# Substitutions in a minibinder against a Pseudomonadota response regulator

The target is a response regulator from Pseudomonadota, or possibly one domain of it.

Target sequence: MEHKLMARTTASTTVVVLDDELFNIEWLLDFLTAQGYETIPSSSASEAIEIVSEEIYRALILDLNVPMSSDLIEAAGKLGSVYKKYPGLFVARTARNAGYRDRQIIIYSVHRDVEVAQEASRLGITYILKGRPAELKSEIDAVLSFDPTTAKE

Starting binder sequence: QSYLSQEAYDRVLGGRPPTRREKTLEAVLSVLQNALARETDPEQRRALIREIAKIERELMEEYMKQ

Backbone model:
Amino acid sequence: MEHKLMARTTASTTVVVLDDELFNIEWLLDFLTAQGYETIPSSSASEAIEIVSEEIYRALILDLNVPMSSDLIEAAGKLGSVYKKYPGLFVARTARNAGYRDRQIIIYSVHRDVEVAQEASRLGITYILKGRPAELKSEIDAVLSFDPTTAKE
Amino acid sequence: QSYLSQEAYDRVLGGRPPTRREKTLEAVLSVLQNALARETDPEQRRALIREIAKIERELMEEYMKQ
Repeated sequence: MEHKLMARTTASTTVVVLDDELFNIEWLLDFLTAQGYETIPSSSASEAIEIVSEEIYRALILDLNVPMSSDLIEAAGKLGSVYKKYPGLFVARTARNAGYRDRQIIIYSVHRDVEVAQEASRLGITYILKGRPAELKSEIDAVLSFDPTTAKE
Repeated sequence: QSYLSQEAYDRVLGGRPPTRREKTLEAVLSVLQNALARETDPEQRRALIREIAKIERELMEEYMKQ
């Protein structure tokens, strides 16, 4: 199946969560599990890119400030300095190019940065500030209520 | 965006008023977020982020009880 031509959710019950400090997201993993979803925690942009390149998961919840390998830092810098500064945004852009659609990509971060917000808006990515769990819950509920890849085109 | 935040909040509560505990935990999160916005020391920032996560867990649990 050619995923770059017709990206479809292939792991519809799994949500990927990227954060380099597991403690910060354990509550979120527990919440998703209670909702009946499997979770894949990831601790680096390099690891997350491998994960999202193998499958189209139901949704991605991404921290911005995570480790990234030097070769990926170079690639991110060619897209813009904001992608070097925030590896999670580079993961988000990579996932969008891999076929993740609509609201499948959520950034959940402590960083409030105008340049990130501009890029997230351009890419159609939801940008939520950490410490606002009601907003995140509402977004997760909305995203998980409908798989956009089941719609044509 | 802040308008979506209020609508999302109302939806999470299902139209009910927030409990006293929810209000308290939300106020604590606001204080921690403000402190984090002004903090520059990496170790102290990490500690604040961990504390935010602890309160996030408590608040999510409170929301889910209803």

All structures and binding effects described here were computed, and none was measured.

1. The first mutant combined S5K, L36W, R46N and E56M. In the starting binder, S5 hydrogen-bonded to target E135, L36 lay against target V110, and R46 against target E21. E56 hydrogen-bonded to the target's W27, Y108 and G131 backbone, and also touched its P133. The calculation strongly disfavored the mutant and found no reliable binding arrangement. Methionine cannot reproduce the glutamate's hydrogen bonds, a plausible cause, although the other substitutions may have contributed.

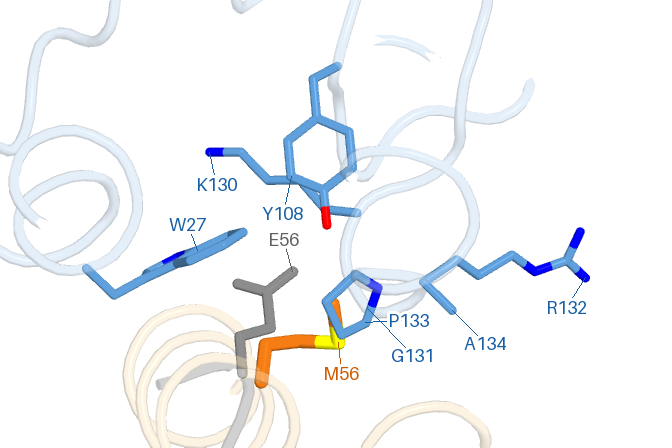
E56M overlaid on the starting pose near target W27, Y108 and G131, with the old side chain gray, the new one orange and target residues blue. In every panel, a dashed line is a polar contact in that particular model; some don't hold up in repeat predictions, and the text doesn't count them.

2. A8L, R45Q and M60P came next. A8 rested on target E135, R45 grazed target V110 and H111, and M60 nestled among target W27, F31, P133 and K137. Predicted affinity was far lower, with no dependable pose. Proline probably both disrupted the binder's third helix and removed a large hydrophobic contact.

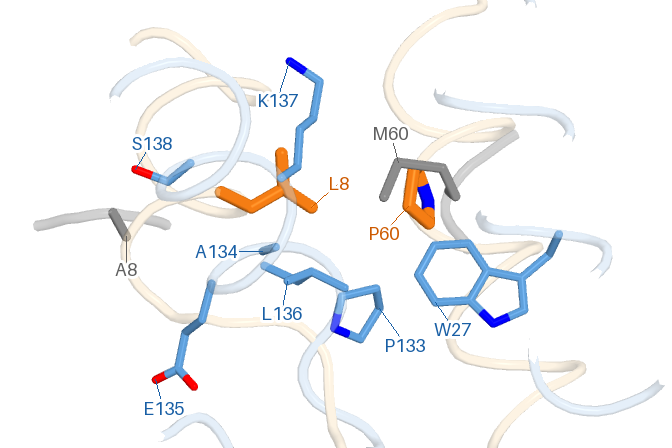
M60P and A8L overlaid on the starting pose near target W27, P133, E135 and K137.

3. This mutant carried S5R, V12F, R46H and M64D. S5 and R46 met target E135 and E21, respectively; V12 sat against target A134, K137 and S138, and M64 against target F31 and K137. It was a much poorer predicted binder and could not be placed with confidence. Phenylalanine may have crowded the valine's site, while aspartate would put a charge beside an aromatic ring.

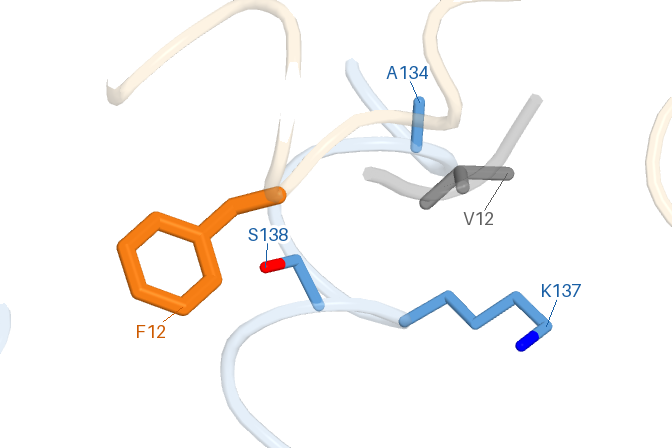
V12F overlaid on the starting pose beside target A134, K137 and S138.

4. S5Q, L29M and I49V altered the hydrogen bond to target E135, a contact with target G131 and P133, and a contact with target V110, respectively. The modelled interface improved, and this mutant became the working design. Q5 now hydrogen-bonded to and lay against target R132, M29 touched G131, and V49 still met V110. Elsewhere, binder Q33 no longer rested on target G131, nor M64 on target K137. Glutamine's longer reach may have helped, but its contribution was not isolated.

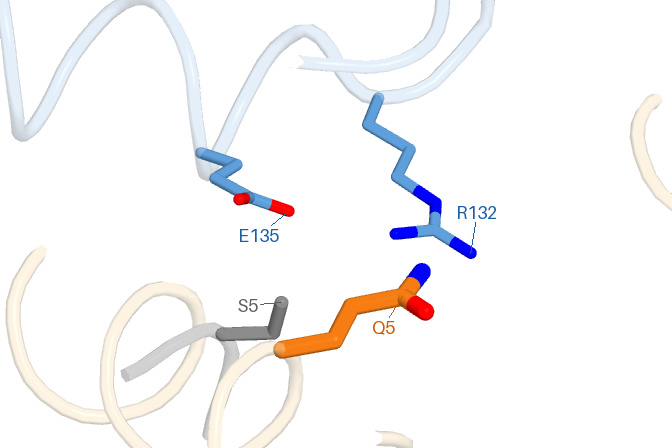
S5Q with target R132 and E135.

5. Q1E, E56S and R57Y were tried together. Q1 only brushed target R132, E56 held its hydrogen-bond network, and R57 lay on target W27 while forming a salt bridge with target D30. The mutant was predicted to bind far more weakly, and no convincing complex emerged. Serine is probably too short to reach the glutamate's partners, and tyrosine lacks the charge for a salt bridge.

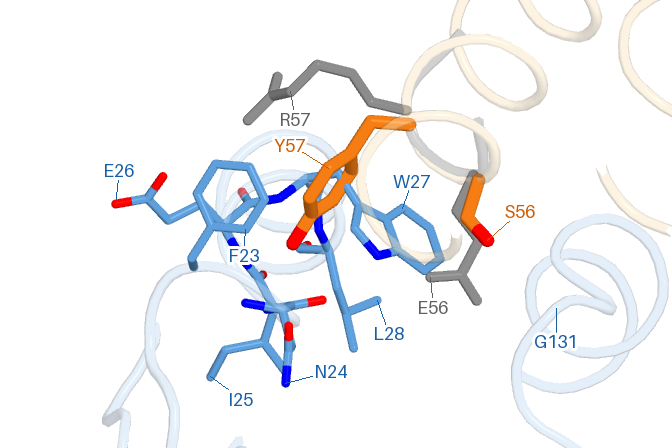
E56S and R57Y overlaid on the working pose near target N24, W27 and G131.

6. The substitutions here were R46K, E56L and L59P. R46 now made only marginal contact with target E21, E56 bonded to target W27, Y108 and G131, and L59 covered target P133. The result was a much poorer predicted binder without a trustworthy pose. Leucine's lack of hydrogen-bonding groups and a proline within the helix were both likely liabilities.

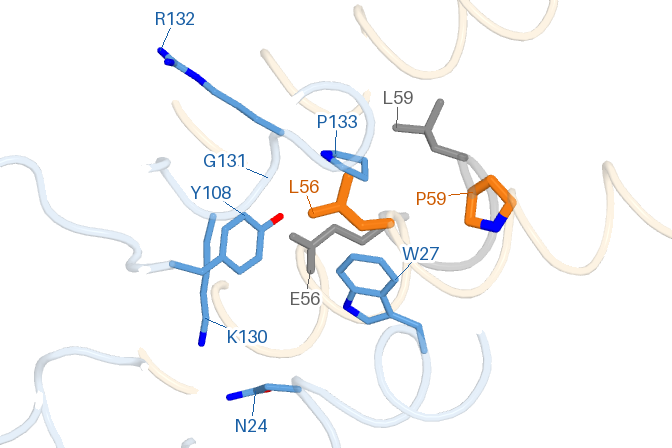
E56L and L59P overlaid on the working pose near target W27, Y108 and P133.

7. A8G, Q33H and R50G replaced an alanine against target E135, a glutamine bonded to the target K130 backbone, and an arginine that paired with target E21 and lay on target F23. Predicted affinity fell sharply. H33 kept the backbone bond and touched target G131, but G8 made no persistent contact and G50 only grazed target N24. Binder Q5 also lost target R132, and V12 lost target S138. The glycines seem the likelier culprits, since they remove side-chain contacts and tend to destabilize helices.

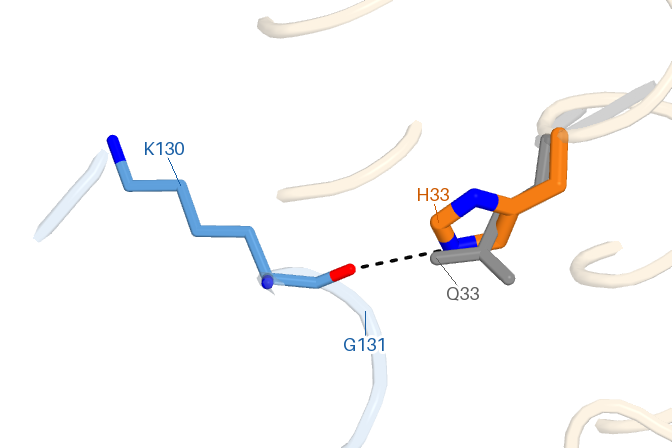
Q33H with target K130 and G131.

8. Q5S, Q33E and V49I changed the residues facing target R132, the K130 backbone and V110, respectively. The calculation rated this mutant about level with the working design, which was retained. S5 returned to hydrogen bonding with target E135, E33 exchanged the backbone bond for a salt bridge with R132, and I49 rested on V110. Binder M64 regained target K137. Gains and losses may have cancelled, or each may have been small.

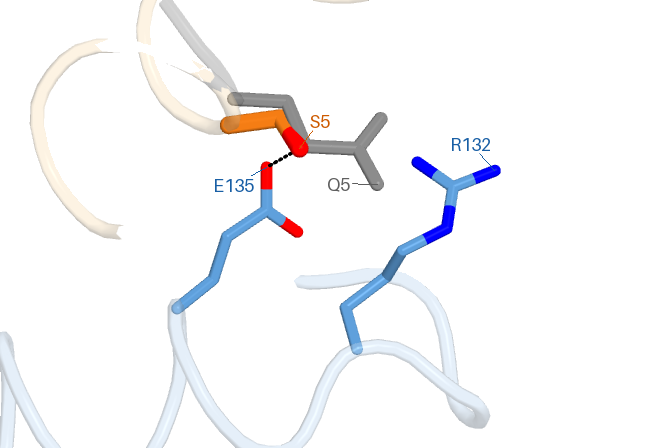
Q5S with target R132 and E135.

9. The next set was E22I, M29L, V31I and I52M. Binder E22 and V31 had no lasting target contact, M29 touched target G131, and I52 just reached the same glycine. Predicted affinity was essentially unchanged, so none was carried forward. I22 and I31 stayed off the interface, L29 met target G131 and P133, and M52 lay against target K130. Binder Y9 gained target A134, but Q5 lost target R132 and A8 lost target E135, perhaps offsetting the added packing.

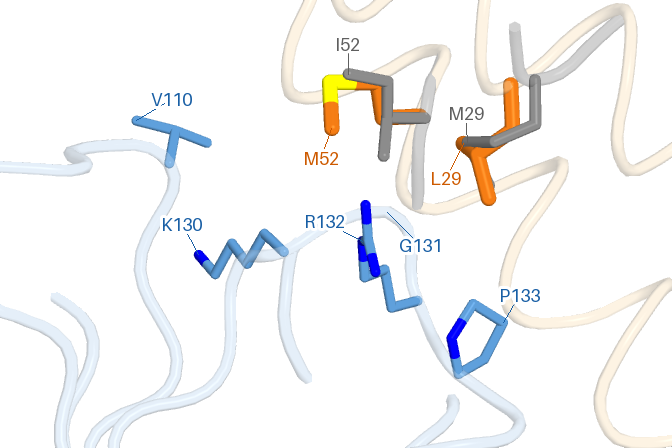
M29L and I52M near target K130, G131 and P133.

10. R11E, A53Q, E56Q and Y63M were combined. R11 hydrogen-bonded to target S138, A53 sat against target N24, E56 bonded to target W27, Y108 and G131, and Y63 covered target P133 and A134. The calculation heavily disfavored this mutant, leaving its placement unresolved. Glutamine resembles glutamate in shape but is neutral and replaces an accepting oxygen with a donor group, which may not suit that network. The other substitutions remained suspects too.

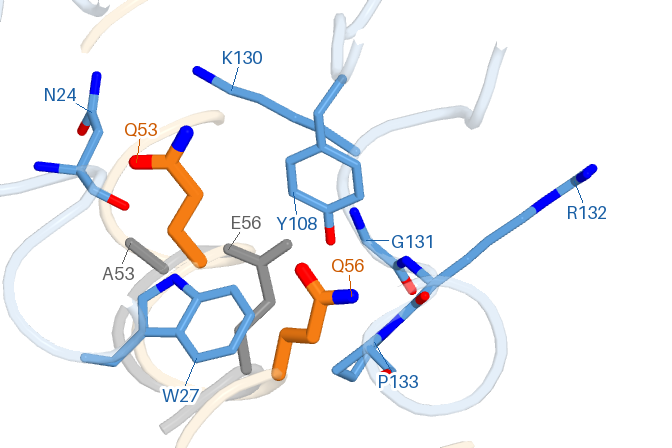
E56Q and A53Q overlaid on the working pose near target N24, W27 and Y108.

11. This mutant contained R20E, Q33E, V49I and I55V. Binder R20 and I55 had no regular target contact, Q33 bonded to the target K130 backbone, and V49 touched target V110. It was predicted to bind more tightly and became the working design. E33 formed a salt bridge with target R132, I49 met V110, and binder M64 recovered target K137; E20 and V55 remained off the interface. Mutant 8 had shared Q33E and V49I without a net gain, so the difference presumably lay in keeping Q5, in R20E or I55V, or in their combination.

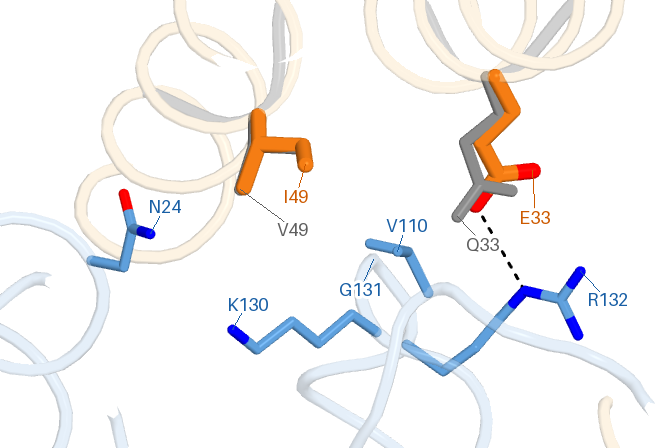
Q33E and V49I near target V110, K130 and R132.

12. Q5D, Y9F, R46L and E56Q followed. Q5 bonded to target R132, Y9 and R46 lightly touched target A134 and E21, respectively, and E56 bonded to target W27, Y108 and G131. The modelled interface deteriorated greatly, and the binder adopted a different pose. Q56 lay against target Y127, F9 met target V110, D5 grazed target H111, and L46 had no stable partner. The shift was consistent with E56 fixing the binder's orientation, though it did not prove this.

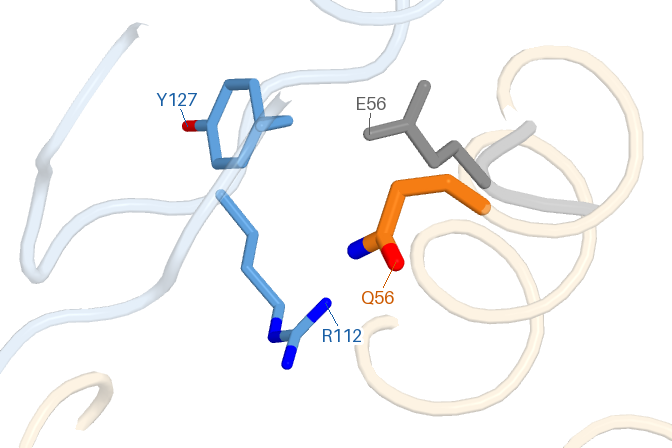
E56Q near target R112 and Y127, with the earlier binder superimposed on the mutant.

13. Q5R, M29L and Y63Q altered contacts with target R132, G131, and the P133–A134 pair, respectively. Predicted affinity was much lower, and no pose was credible. Leucine at position 29 had been tolerated before, which pointed toward the other substitutions. R5 might be repelled by R132, and glutamine would lack tyrosine's broad face for covering P133 and A134.

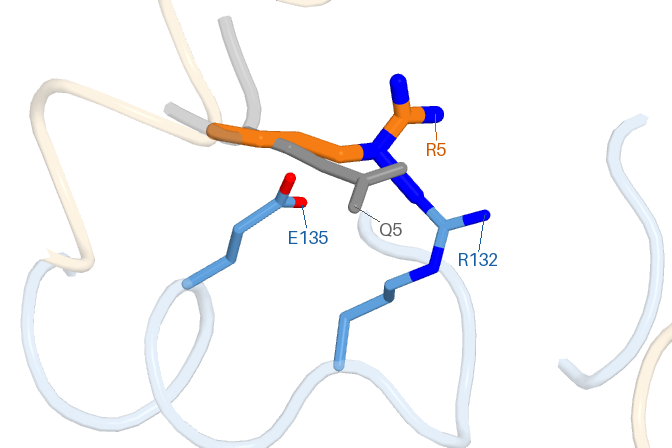
Q5R with target R132 and E135.

14. V12W, M60V and M64W were made together. V12 touched target A134, K137 and S138; M60 touched target W27, F31, P133 and K137; and M64 shared F31 and K137. The mutant was strongly disfavored by the calculation. W12 reached P133 but lost S138, V60 kept only W27 and P133, and W64 only F31. Binder R57 also lost target W27 and D30, and R50 lost target F23. A short, branched valine and bulky tryptophans probably fitted this surface less well, unseating the third helix.

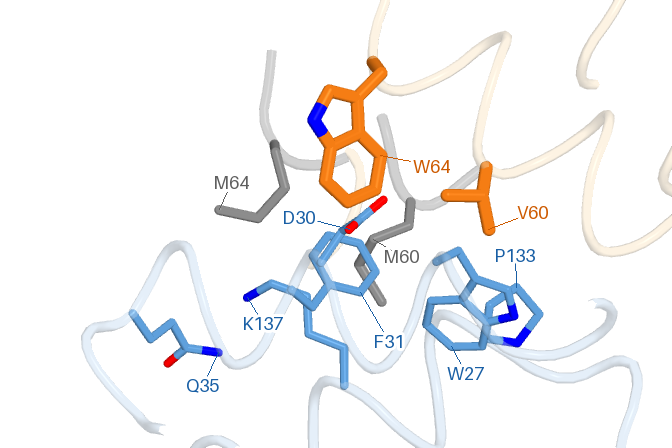
M60V and M64W near target W27, F31, P133 and K137.

15. L36M, R46M, R50M and R57Y came next. L36 rested on target V110 and R46 skimmed target E21, while R50 and R57 formed salt bridges with target E21 and D30 and lay on target F23 and W27. This was a far poorer predicted binder. M46 met E21 and F23, M50 kept F23, and Y57 touched target E26, W27 and D30, hydrogen-bonding to the last. However, M36 lost V110, binder K54 lost F23, and M64 lost target K137. The new contacts apparently did not make up for these losses and the missing salt bridges.

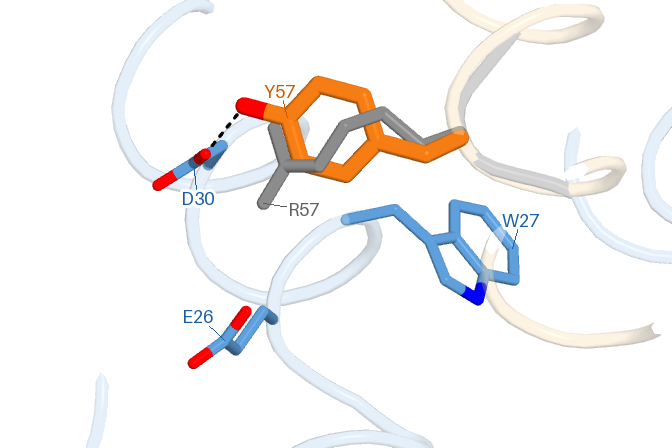
R57Y with target E26, W27 and D30.

16. This mutant carried R11M, I49L, R50F and I52Y. R11 bonded to target S138, I49 touched target V110, R50 engaged target E21 and F23, and I52 grazed target G131. It was predicted to bind much more weakly and had no well-defined pose. Removing the arginines' polar interactions may have been costly, and tyrosine may have crowded the G131 loop.

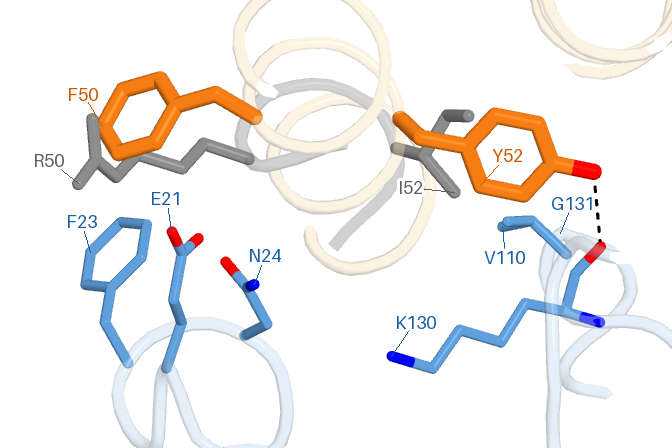
I52Y and R50F near target E21, F23, K130 and G131.

17. V12L, E33R and A53P changed the valine against target A134, K137 and S138, the glutamate paired with target R132, and the alanine against target N24. Predicted affinity dropped steeply, with no reliable complex. The charge reversal would be expected to repel R132, and proline could distort the helix that carries binder E56.

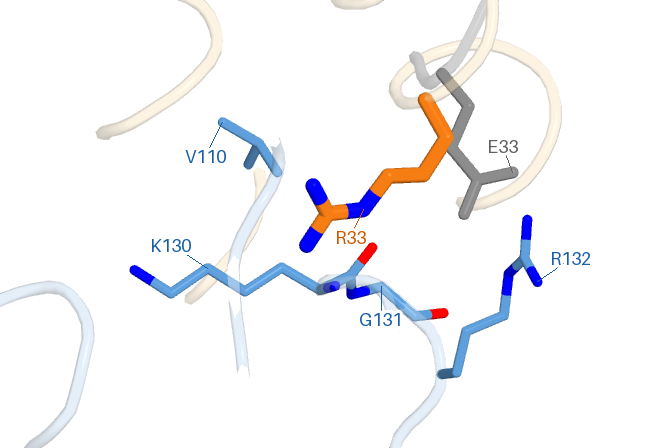
E33R overlaid on the working pose near target K130, G131 and R132.

18. R50K, R57F and M64R were combined. R50 engaged target E21 and F23, R57 engaged target D30 and W27, and M64 lay against target F31 and K137. The calculation strongly disfavored the mutant and could not settle on a pose. Although K50 preserved a positive charge, F57 could not pair with D30, and R64 may have been repelled by K137.

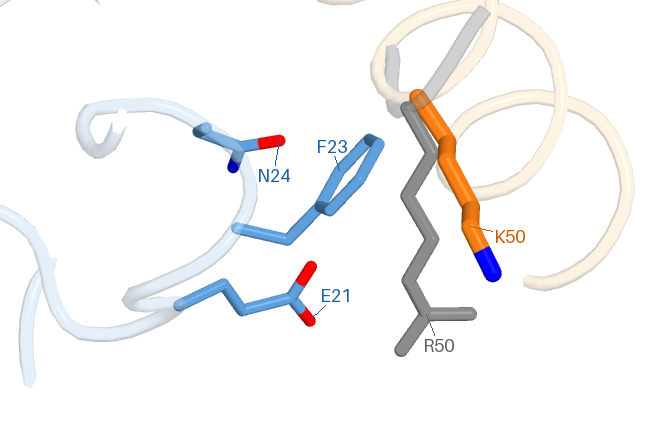
R50K with target E21, F23 and N24.

Mutant 11 was the best design overall and a far better predicted binder than the start, with a confidently modelled interface. It carried S5Q, R20E, L29M, Q33E and I55V, while position 49 had returned to isoleucine.

Final binder sequence: QSYLQQEAYDRVLGGRPPTEREKTLEAVMSVLENALARETDPEQRRALIREIAKVERELMEEYMKQ

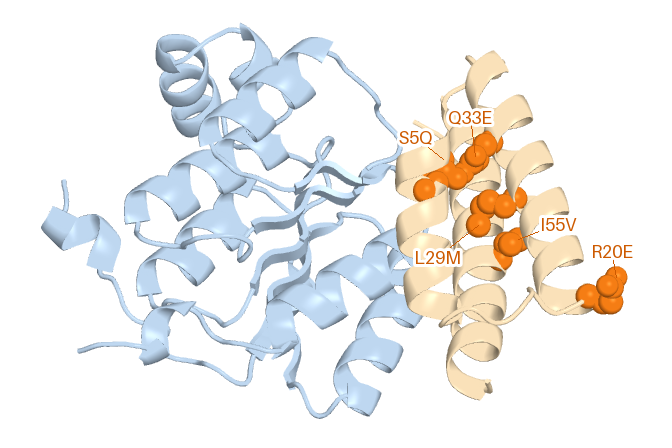
The final complex, with the target pale blue, the binder pale orange and side chains that differ from the start shown as orange spheres.

Because every mutant combined substitutions, the preferences at individual positions are inferences. The predictions favor a binder whose third helix carries most of the interface, centered on a glutamate at position 56 that hydrogen-bonds to target W27, Y108 and the G131 backbone. Every mutant that replaced it was strongly disfavored. Nearby, the target's W27, F31 and P133 appear to want hydrophobic cover, supplied by flexible methionines at binder positions 60 and 64, together with L59 and Y63. Arginines at 50 and 57 suit this surface because each can lie on an aromatic ring, target F23 or W27, while pairing with an acid, target E21 or D30.

Around that core, the predictions favor glutamine at 5 and glutamate at 33 facing target R132, and arginine at 11 bonding to target S138. They also favor compact side chains at 8, 12 and 53, and aliphatic residues at 36 and 49 against target V110. Position 29 accepted leucine or methionine, and position 49 valine or isoleucine. The calculations argue against prolines or glycines at helical contact positions, larger residues at 12, positive charges at 5 or 33, either charge at 64, and giving up the salt bridges for extra packing.